# Designing a nanobody against a Chitinophaga response regulator

The target is a response regulator receiver domain-containing protein from Chitinophaga.

Target sequence: MTPSFLPGRFQNITRKKLLLIDADVCFGASLKEALAQVHYDVDWELDHKAALQRAQSTPYSLVLMDDHVHGTAVPELIREMQHPHKPQIIVYGTALIATEEEDCIAAGATGFLTKCTDDISSLVIKIIGLTARPNFPCDN

Starting nanobody, numbered sequentially: QVQLVESGGGLVQPGGRLRLSCAASGFTVPPLLMQWYRQSPGTERELVAAILITSGSTDYGDSVKGRFTISRDNAKTTVYLEMNSLKPEDTATYYCSAYDDGDFYWGRGTQVTVSS

Structure prediction before any mutation:
Amino acid sequence: MTPSFLPGRFQNITRKKLLLIDADVCFGASLKEALAQVHYDVDWELDHKAALQRAQSTPYSLVLMDDHVHGTAVPELIREMQHPHKPQIIVYGTALIATEEEDCIAAGATGFLTKCTDDISSLVIKIIGLTARPNFPCDN
Amino acid sequence: QVQLVESGGGLVQPGGRLRLSCAASGFTVPPLLMQWYRQSPGTERELVAAILITSGSTDYGDSVKGRFTISRDNAKTTVYLEMNSLKPEDTATYYCSAYDDGDFYWGRGTQVTVSS
Repeated sequence: MTPSFLPGRFQNITRKKLLLIDADVCFGASLKEALAQVHYDVDWELDHKAALQRAQSTPYSLVLMDDHVHGTAVPELIREMQHPHKPQIIVYGTALIATEEEDCIAAGATGFLTKCTDDISSLVIKIIGLTARPNFPCDN
Repeated sequence: QVQLVESGGGLVQPGGRLRLSCAASGFTVPPLLMQWYRQSPGTERELVAAILITSGSTDYGDSVKGRFTISRDNAKTTVYLEMNSLKPEDTATYYCSAYDDGDFYWGRGTQVTVSS
């Protein structure tokens, strides 16, 4: 007797949903794969209009976006993605320009990270660290 | 029941070294990521070092790069922090953390004091 189908049931593991916005097909694919290995459920969009539609319909816990999004300024996209679900938002870029980071933080980004094309694992570690909401034992 | 137990803290002179250990128990499989954070009174908590447990890939805070090394044992249940060339600025409570499927777990911390 073979086991019957289990109806799509996960072993009660709830993955956090992540929206990745990156038009770089090679980097985006590698980053999506690396994030899946730490159990994110990643939806990947190359286009900001598609990304906004998904962000409005799906309560992502995290939006992760490249600092160069075709057809819009990244701070504007950050502001639009705050509603209705208020995900955490992390921006990453290949070169850090001080005004770019400041504008992203002012728009509501959780953080800004340097894009490490040769070390995606380091980027994943930093993403996890920025999203932490621990009850630290910080009292003295 | 998940537990993280730090050990190896203490008082050391500037330029000295210490090795911290964090033993993880109560996980059914090794956690995905283990980290060291530190915090001094009146400051925000700072990432010191992290290791992705399966791959062994590491990352470090800028202030400790080249001086501190994170590693894991073969059973992937204990992580270590080797701290070399210690400075007074390294004085803090050091906390072990484990990340598993969206949840963070914390140890109680171990004190490191670097003073002449």

None of these binders has been made or tested, so all structures and binding effects are predictions.

## 1. What do Ser57Leu and Asp59Leu do in CDR2?

Together they make a much poorer predicted binder. In the starting design, our first baseline, the binder's Asp59 hydrogen-bonds to the target's Ser122, forms a salt bridge with Lys126 and rests against Ile125, while Ser57 only grazes the target. The variant has no reliable modelled placement. Leucine can make neither of Asp59's polar interactions, a plausible cause, though the two substitutions are not separated.

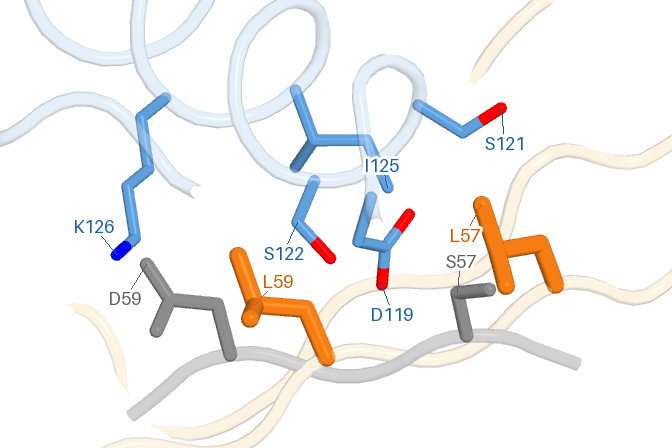
Ser57Leu and Asp59Leu, with old side chains in gray and new ones in orange, near target Ser121, Ser122, Ile125 and Lys126 in blue. Dashes in these pictures mark polar contacts in a single prediction; some don't hold up in repeat predictions, and the text doesn't count them.

## 2. How does CDR1 respond to Thr28Pro and Leu32Gln?

This pair is predicted to stabilize the complex, and both substitutions enter the baseline. Gln32 lies against the target's Val38 and His39, as leucine does, and its amide adds a hydrogen bond to His39. Pro28 just brushes target Arg9, where threonine has no consistent contact. The added bond is an appealing explanation, but proline may also contribute by stiffening the loop.

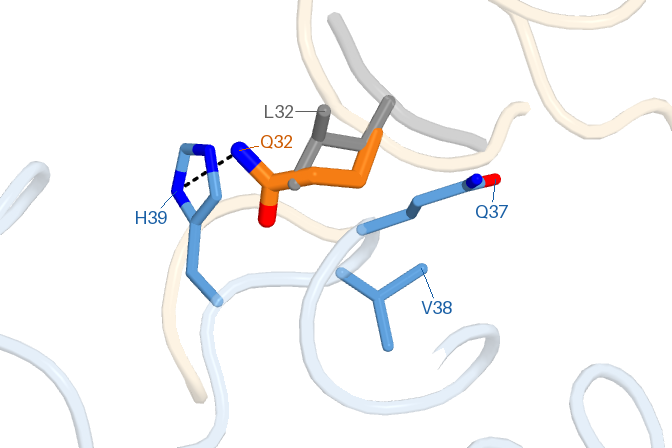
Leu32Gln beside target Gln37, Val38 and His39.

## 3. What happens with Leu33Tyr and Asp101His?

The variant is a far poorer predicted binder. In the baseline, CDR1's Leu33 meets target Ile128, while CDR3's Asp101 touches target Asn12 and hydrogen-bonds to His39. Both replacements bring rings that could crowd these sites, but the variant cannot be placed with confidence, so that remains a guess.

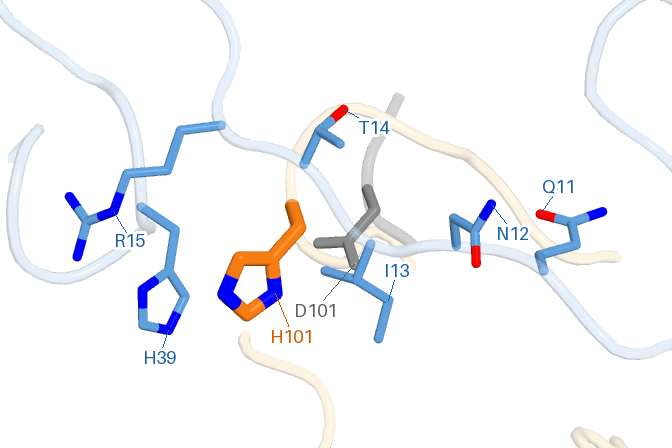
Asp101His near target Asn12 and His39.

## 4. What is the effect of Pro28Gln with Leu52Tyr?

These substitutions are predicted to destabilize the complex severely. In CDR2, Tyr52 retains leucine's contacts with target Ser121 and Ile125 and adds a hydrogen bond to the Ser121 backbone; Gln28 makes no lasting contact. The nanobody shifts, gaining contacts with target Val38 and Lys16 but losing the salt bridge from its Asp59 to Lys126. That loss may outweigh the gains.

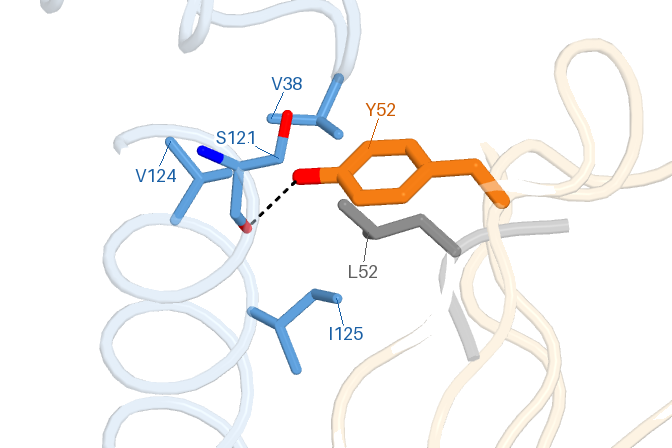
Leu52Tyr beside target Ser121, Val124 and Ile125.

## 5. How do Leu52Trp and Asp59Glu fare?

They give a much poorer predicted binder, with no dependable bound arrangement. Tryptophan is far bulkier than the leucine lying against target Ser121 and Ile125. Glutamate keeps the charge at binder position 59, but its extra carbon could misalign it with target Ser122 and Lys126. Either change might be responsible.

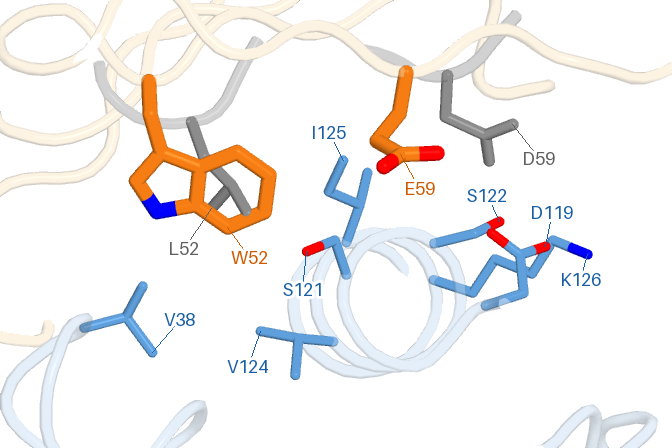
Leu52Trp and Asp59Glu with target Ser121, Ser122, Ile125 and Lys126.

## 6. What comes of two amides, Leu33Gln and Asp101Asn?

The result is a better predicted binder, which becomes the baseline. Gln33 keeps the contact with target Ile128, also reaches Ile125 and hydrogen-bonds to its backbone. Asn101 preserves the hydrogen bond to target His39 but gives up Asn12. The nanobody moves, bringing its Tyr99 against target Val38. Glutamine's mix of a carbon stem and a polar tip seems suited to this helix, although neither substitution can take sole credit.

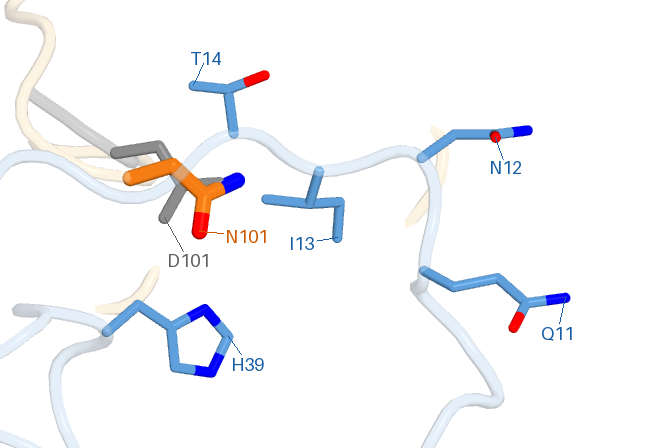
Asp101Asn near target Asn12 and His39.

## 7. What does Phe104Ile do in CDR3?

Phe104Ile is predicted to destabilize the complex. The baseline's phenylalanine spans target Ile128, Thr131 and Ala132 at the end of a helix, whereas isoleucine reaches only Ala132. Both are hydrophobic, so the reach and flat shape of the ring probably matter here.

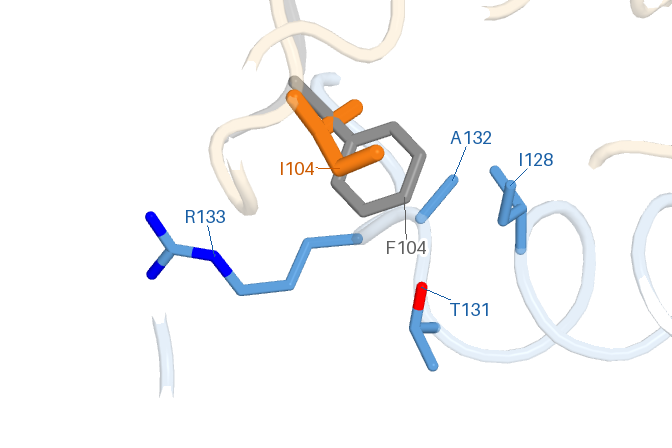
Phe104Ile beside target Ile128, Thr131 and Ala132.

## 8. What if Leu52Trp is paired with Tyr99Val?

This combination is a far poorer predicted binder, and its position on the target is uncertain. The baseline's Tyr99, in CDR3, lies against target Val38, Tyr40 and Ile128 and hydrogen-bonds to the Val38 backbone. Valine is probably too short to span them. Tryptophan again replaces the leucine next to target Ile125, so the cause may lie at either site.

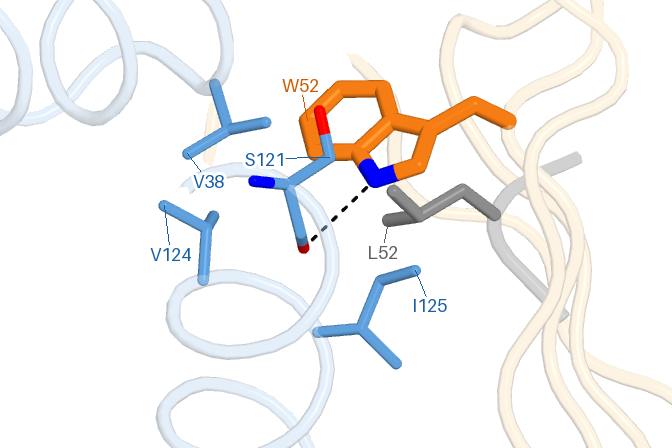
Leu52Trp near target Ser121, Val124 and Ile125.

## 9. How does CDR3 take Tyr99Glu and Gly102Ala?

The pair is predicted to destabilize the complex greatly. Glu99 touches target Ile128 and Ala132 but loses tyrosine's contacts with Val38 and Tyr40. Ala102 meets target Thr131, whereas glycine only skims Lys16. As the nanobody repositions, its Gln32 leaves target His39 and gains contacts with Ile128 and the Val38 backbone. A charge may be ill suited to the largely nonpolar patch around position 99, and losing glycine could also reshape the loop.

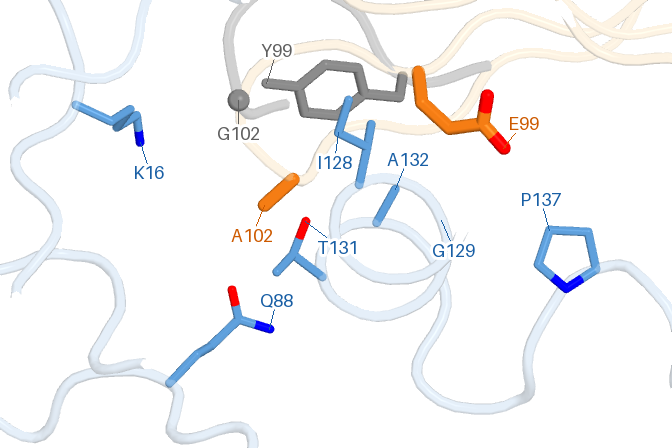
Tyr99Glu and Gly102Ala with target Lys16, Ile128, Thr131 and Ala132.

## 10. What changes when Tyr99Phe removes a hydroxyl?

Tyr99Phe yields a better predicted binder and is carried forward. The ring stays against target Tyr40 and Ile128, while the contact and hydrogen bond with Val38 disappear, as does the bond from binder Gln33 to the Ile125 backbone. These losses do not explain the improvement. One possibility is that burying the hydroxyl costs more than its hydrogen bond returns.

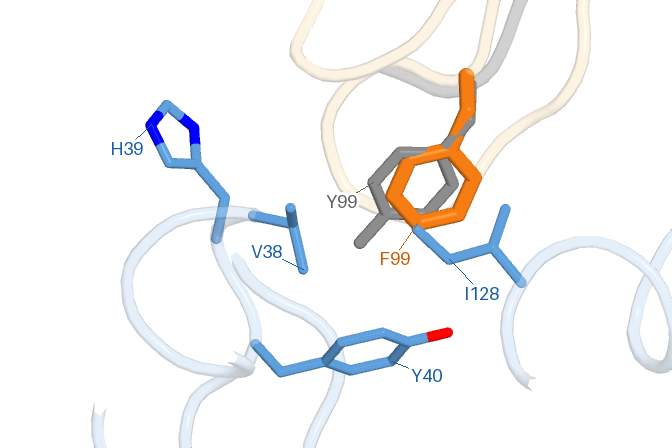
Tyr99Phe among target Val38, Tyr40 and Ile128.

## 11. Where do Leu52Asn and Ser57Glu lead?

They lead to a much poorer predicted binder with no trustworthy placement. In the baseline, Leu52 covers target Ser121 and Ile125, and Ser57 now hydrogen-bonds to Ser121. Asparagine offers less hydrophobic surface, while glutamate replaces a small hydroxyl with a longer, charged group. Either could disrupt the fit against this helix.

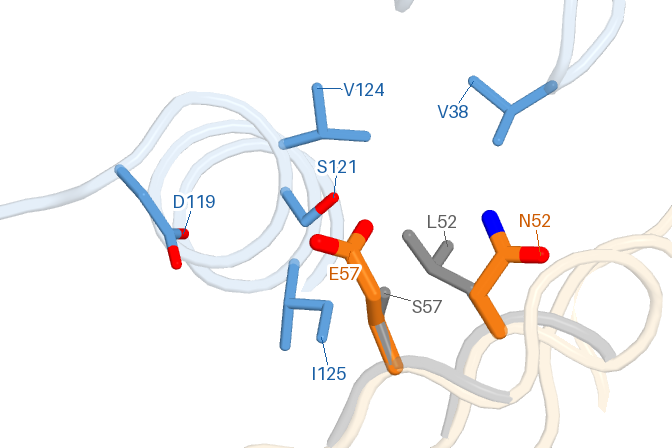
Leu52Asn and Ser57Glu, overlaid on the baseline's pose, near target Ser121 and Ile125.

## 12. What about Leu52Phe with Asp103Asn?

The two are predicted to destabilize the complex strongly, and no convincing arrangement emerges. The binder's Asp103 forms a salt bridge with target Lys16, which neutral asparagine cannot reproduce. Phe52 stays hydrophobic but needs more room beside target Ser121 and Ile125. Lost charge and added bulk are both plausible causes.

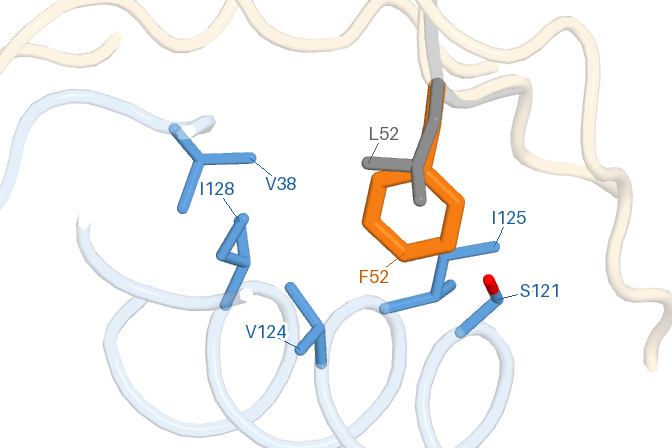
Leu52Phe, superimposed on the baseline's pose, near target Ser121, Val124 and Ile125.

## 13. Does Thr58Ala make a difference?

Predicted binding is about the same, and the baseline stays. Threonine and alanine alike make only glancing contact with target Ile125, suggesting that this CDR2 side chain contributes little. The neighbouring Ser57 loses its hydrogen bond to target Ser121 at no evident cost.

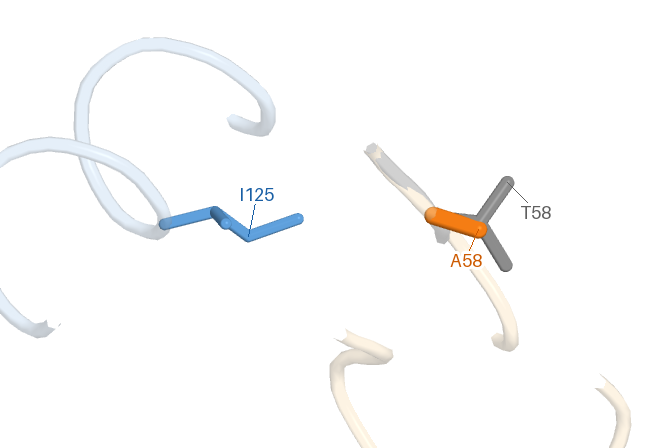
Thr58Ala near target Ile125.

## 14. How does a polar ring, Phe104His, compare?

Phe104His leaves predicted stability essentially unchanged and is not adopted. Histidine keeps the contacts with target Ile128 and Ala132, hydrogen-bonds to both backbones and also bonds to Thr131. The nanobody shifts, and its Gln33 regains the bond to the Ile125 backbone. These additions may only repay the cost of taking polar groups out of water.

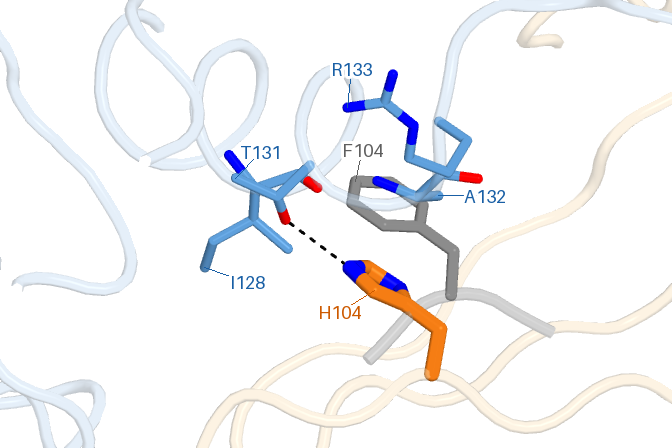
Phe104His beside target Ile128, Thr131 and Ala132.

## 15. What do Thr58Ala and Phe104His do together?

The combination is neither a clearly better nor a poorer predicted binder, so the baseline holds. His104 hydrogen-bonds to target Thr131 and the Ala132 backbone, while Ala58 remains peripheral. Binder Gln33 and Tyr37 gain bonds to the target backbone at Ile125 and Gly129, respectively, and Ser57 loses its bond to Ser121. Again, extra hydrogen bonds bring no clear benefit.

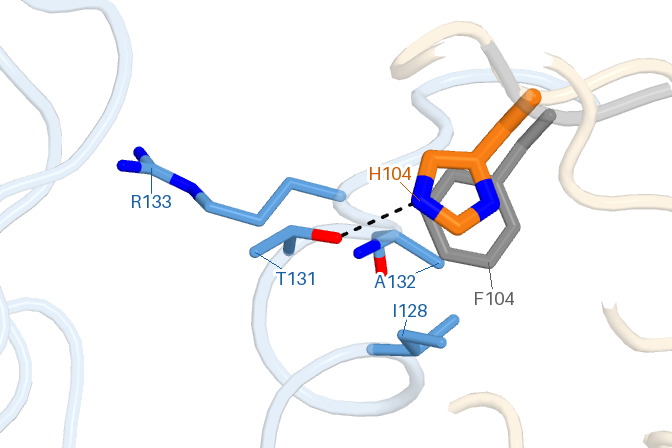
Phe104His in the double variant, with target Ile128, Thr131 and Ala132.

## 16. What happens with a larger ring, Phe104Trp?

Phe104Trp makes a poorer predicted binder. Tryptophan keeps target Ile128 and Ala132, adds Gly129 and Thr131, and hydrogen-bonds to Thr131. Elsewhere, binder Gln33 gains its bond to the target backbone and Ser57 loses its bond to Ser121. The contacts do not account for the decline, but alongside isoleucine and histidine, the result suggests that a single ring fits best.

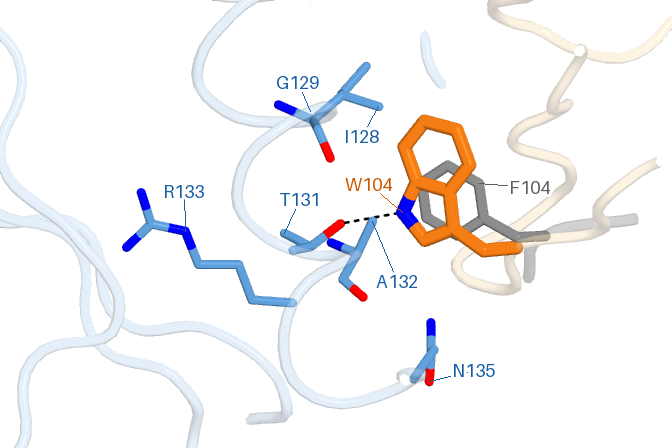
Phe104Trp against target Ile128, Gly129, Thr131 and Ala132.

## 17. How do the hydrophobic swaps Leu52Ile and Phe99Leu perform?

They are predicted to destabilize the complex sharply, leaving its geometry unresolved. Ile52 moves the side chain's branch closer to the backbone, which could alter the fit against target Ser121 and Ile125. Leu99 removes the ring that meets target Tyr40 and Ile128. Hydrophobicity alone appears insufficient at one or both positions.

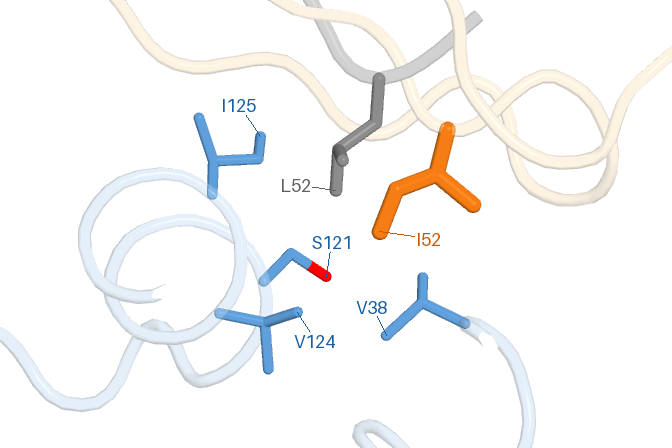
Leu52Ile near target Ser121, Val124 and Ile125.

## 18. What follows from Ala50Ile and Asp59Glu?

This variant is a far poorer predicted binder and has no reliable bound structure. In CDR2, Ala50 only grazes target Ile125, yet there may be no room for isoleucine. Glu59 again lengthens the side chain that engages target Ser122 and Lys126. Both variants containing it fare badly, but each carries a second substitution.

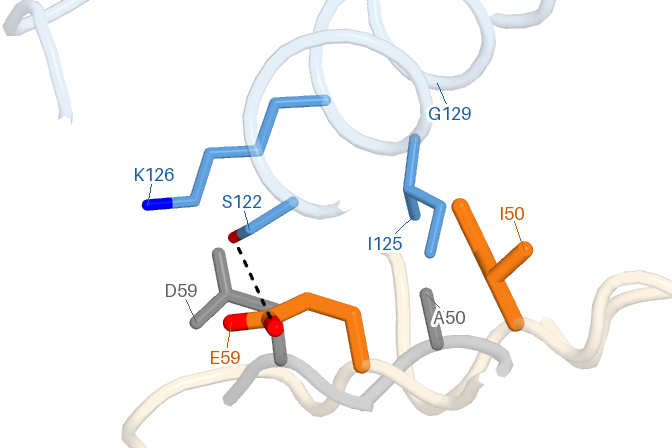
Ala50Ile and Asp59Glu with target Ser122, Ile125 and Lys126.

## The final design

The best design is variant 10, a far better predicted binder than the starting nanobody, with a confidently modelled interface. It carries Thr28Pro, Leu32Gln, Leu33Gln, Tyr99Phe and Asp101Asn.

Final sequence: QVQLVESGGGLVQPGGRLRLSCAASGFPVPPQQMQWYRQSPGTERELVAAILITSGSTDYGDSVKGRFTISRDNAKTTVYLEMNSLKPEDTATYYCSAFDNGDFYWGRGTQVTVSS

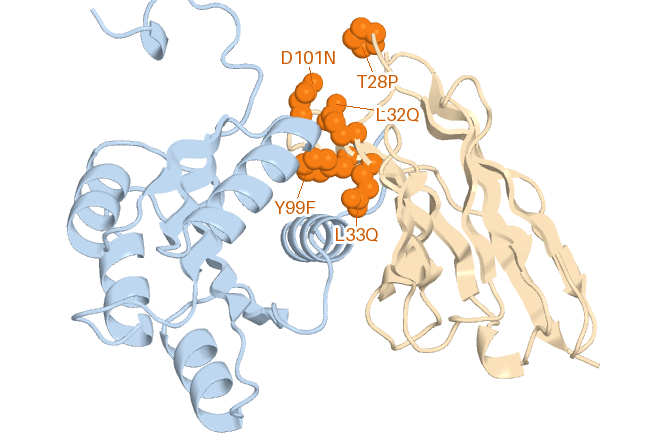
The final complex, with the target in pale blue, the binder in pale orange and side chains that differ from the start as orange spheres.

## What this target wants from a binder

The predictions favor closely fitted hydrophobic side chains along the target helix carrying Ile125 and Ile128. Binder Leu52 covers Ser121 and Ile125, Phe99 bridges Tyr40 and Ile128, and Phe104 spans Ile128 and Ala132. Single substitutions give the clearest evidence: phenylalanine is preferred to tyrosine at 99, and phenylalanine or histidine to isoleucine or tryptophan at 104.

Around this core, the favored designs use amides, with binder Gln32 and Asn101 bonding to target His39 and Gln33 lying across the two isoleucines. They also keep two aspartates, binder Asp59 for target Ser122 and Lys126, and Asp103 for Lys16.

The predictions discourage replacing binder Leu52 or Asp59, or removing the ring at 99. Every such variant fares far worse, although each involves two substitutions. They also give little reason to pursue extra hydrogen bonds for their own sake, since side-chain size and shape appear to matter more on this surface.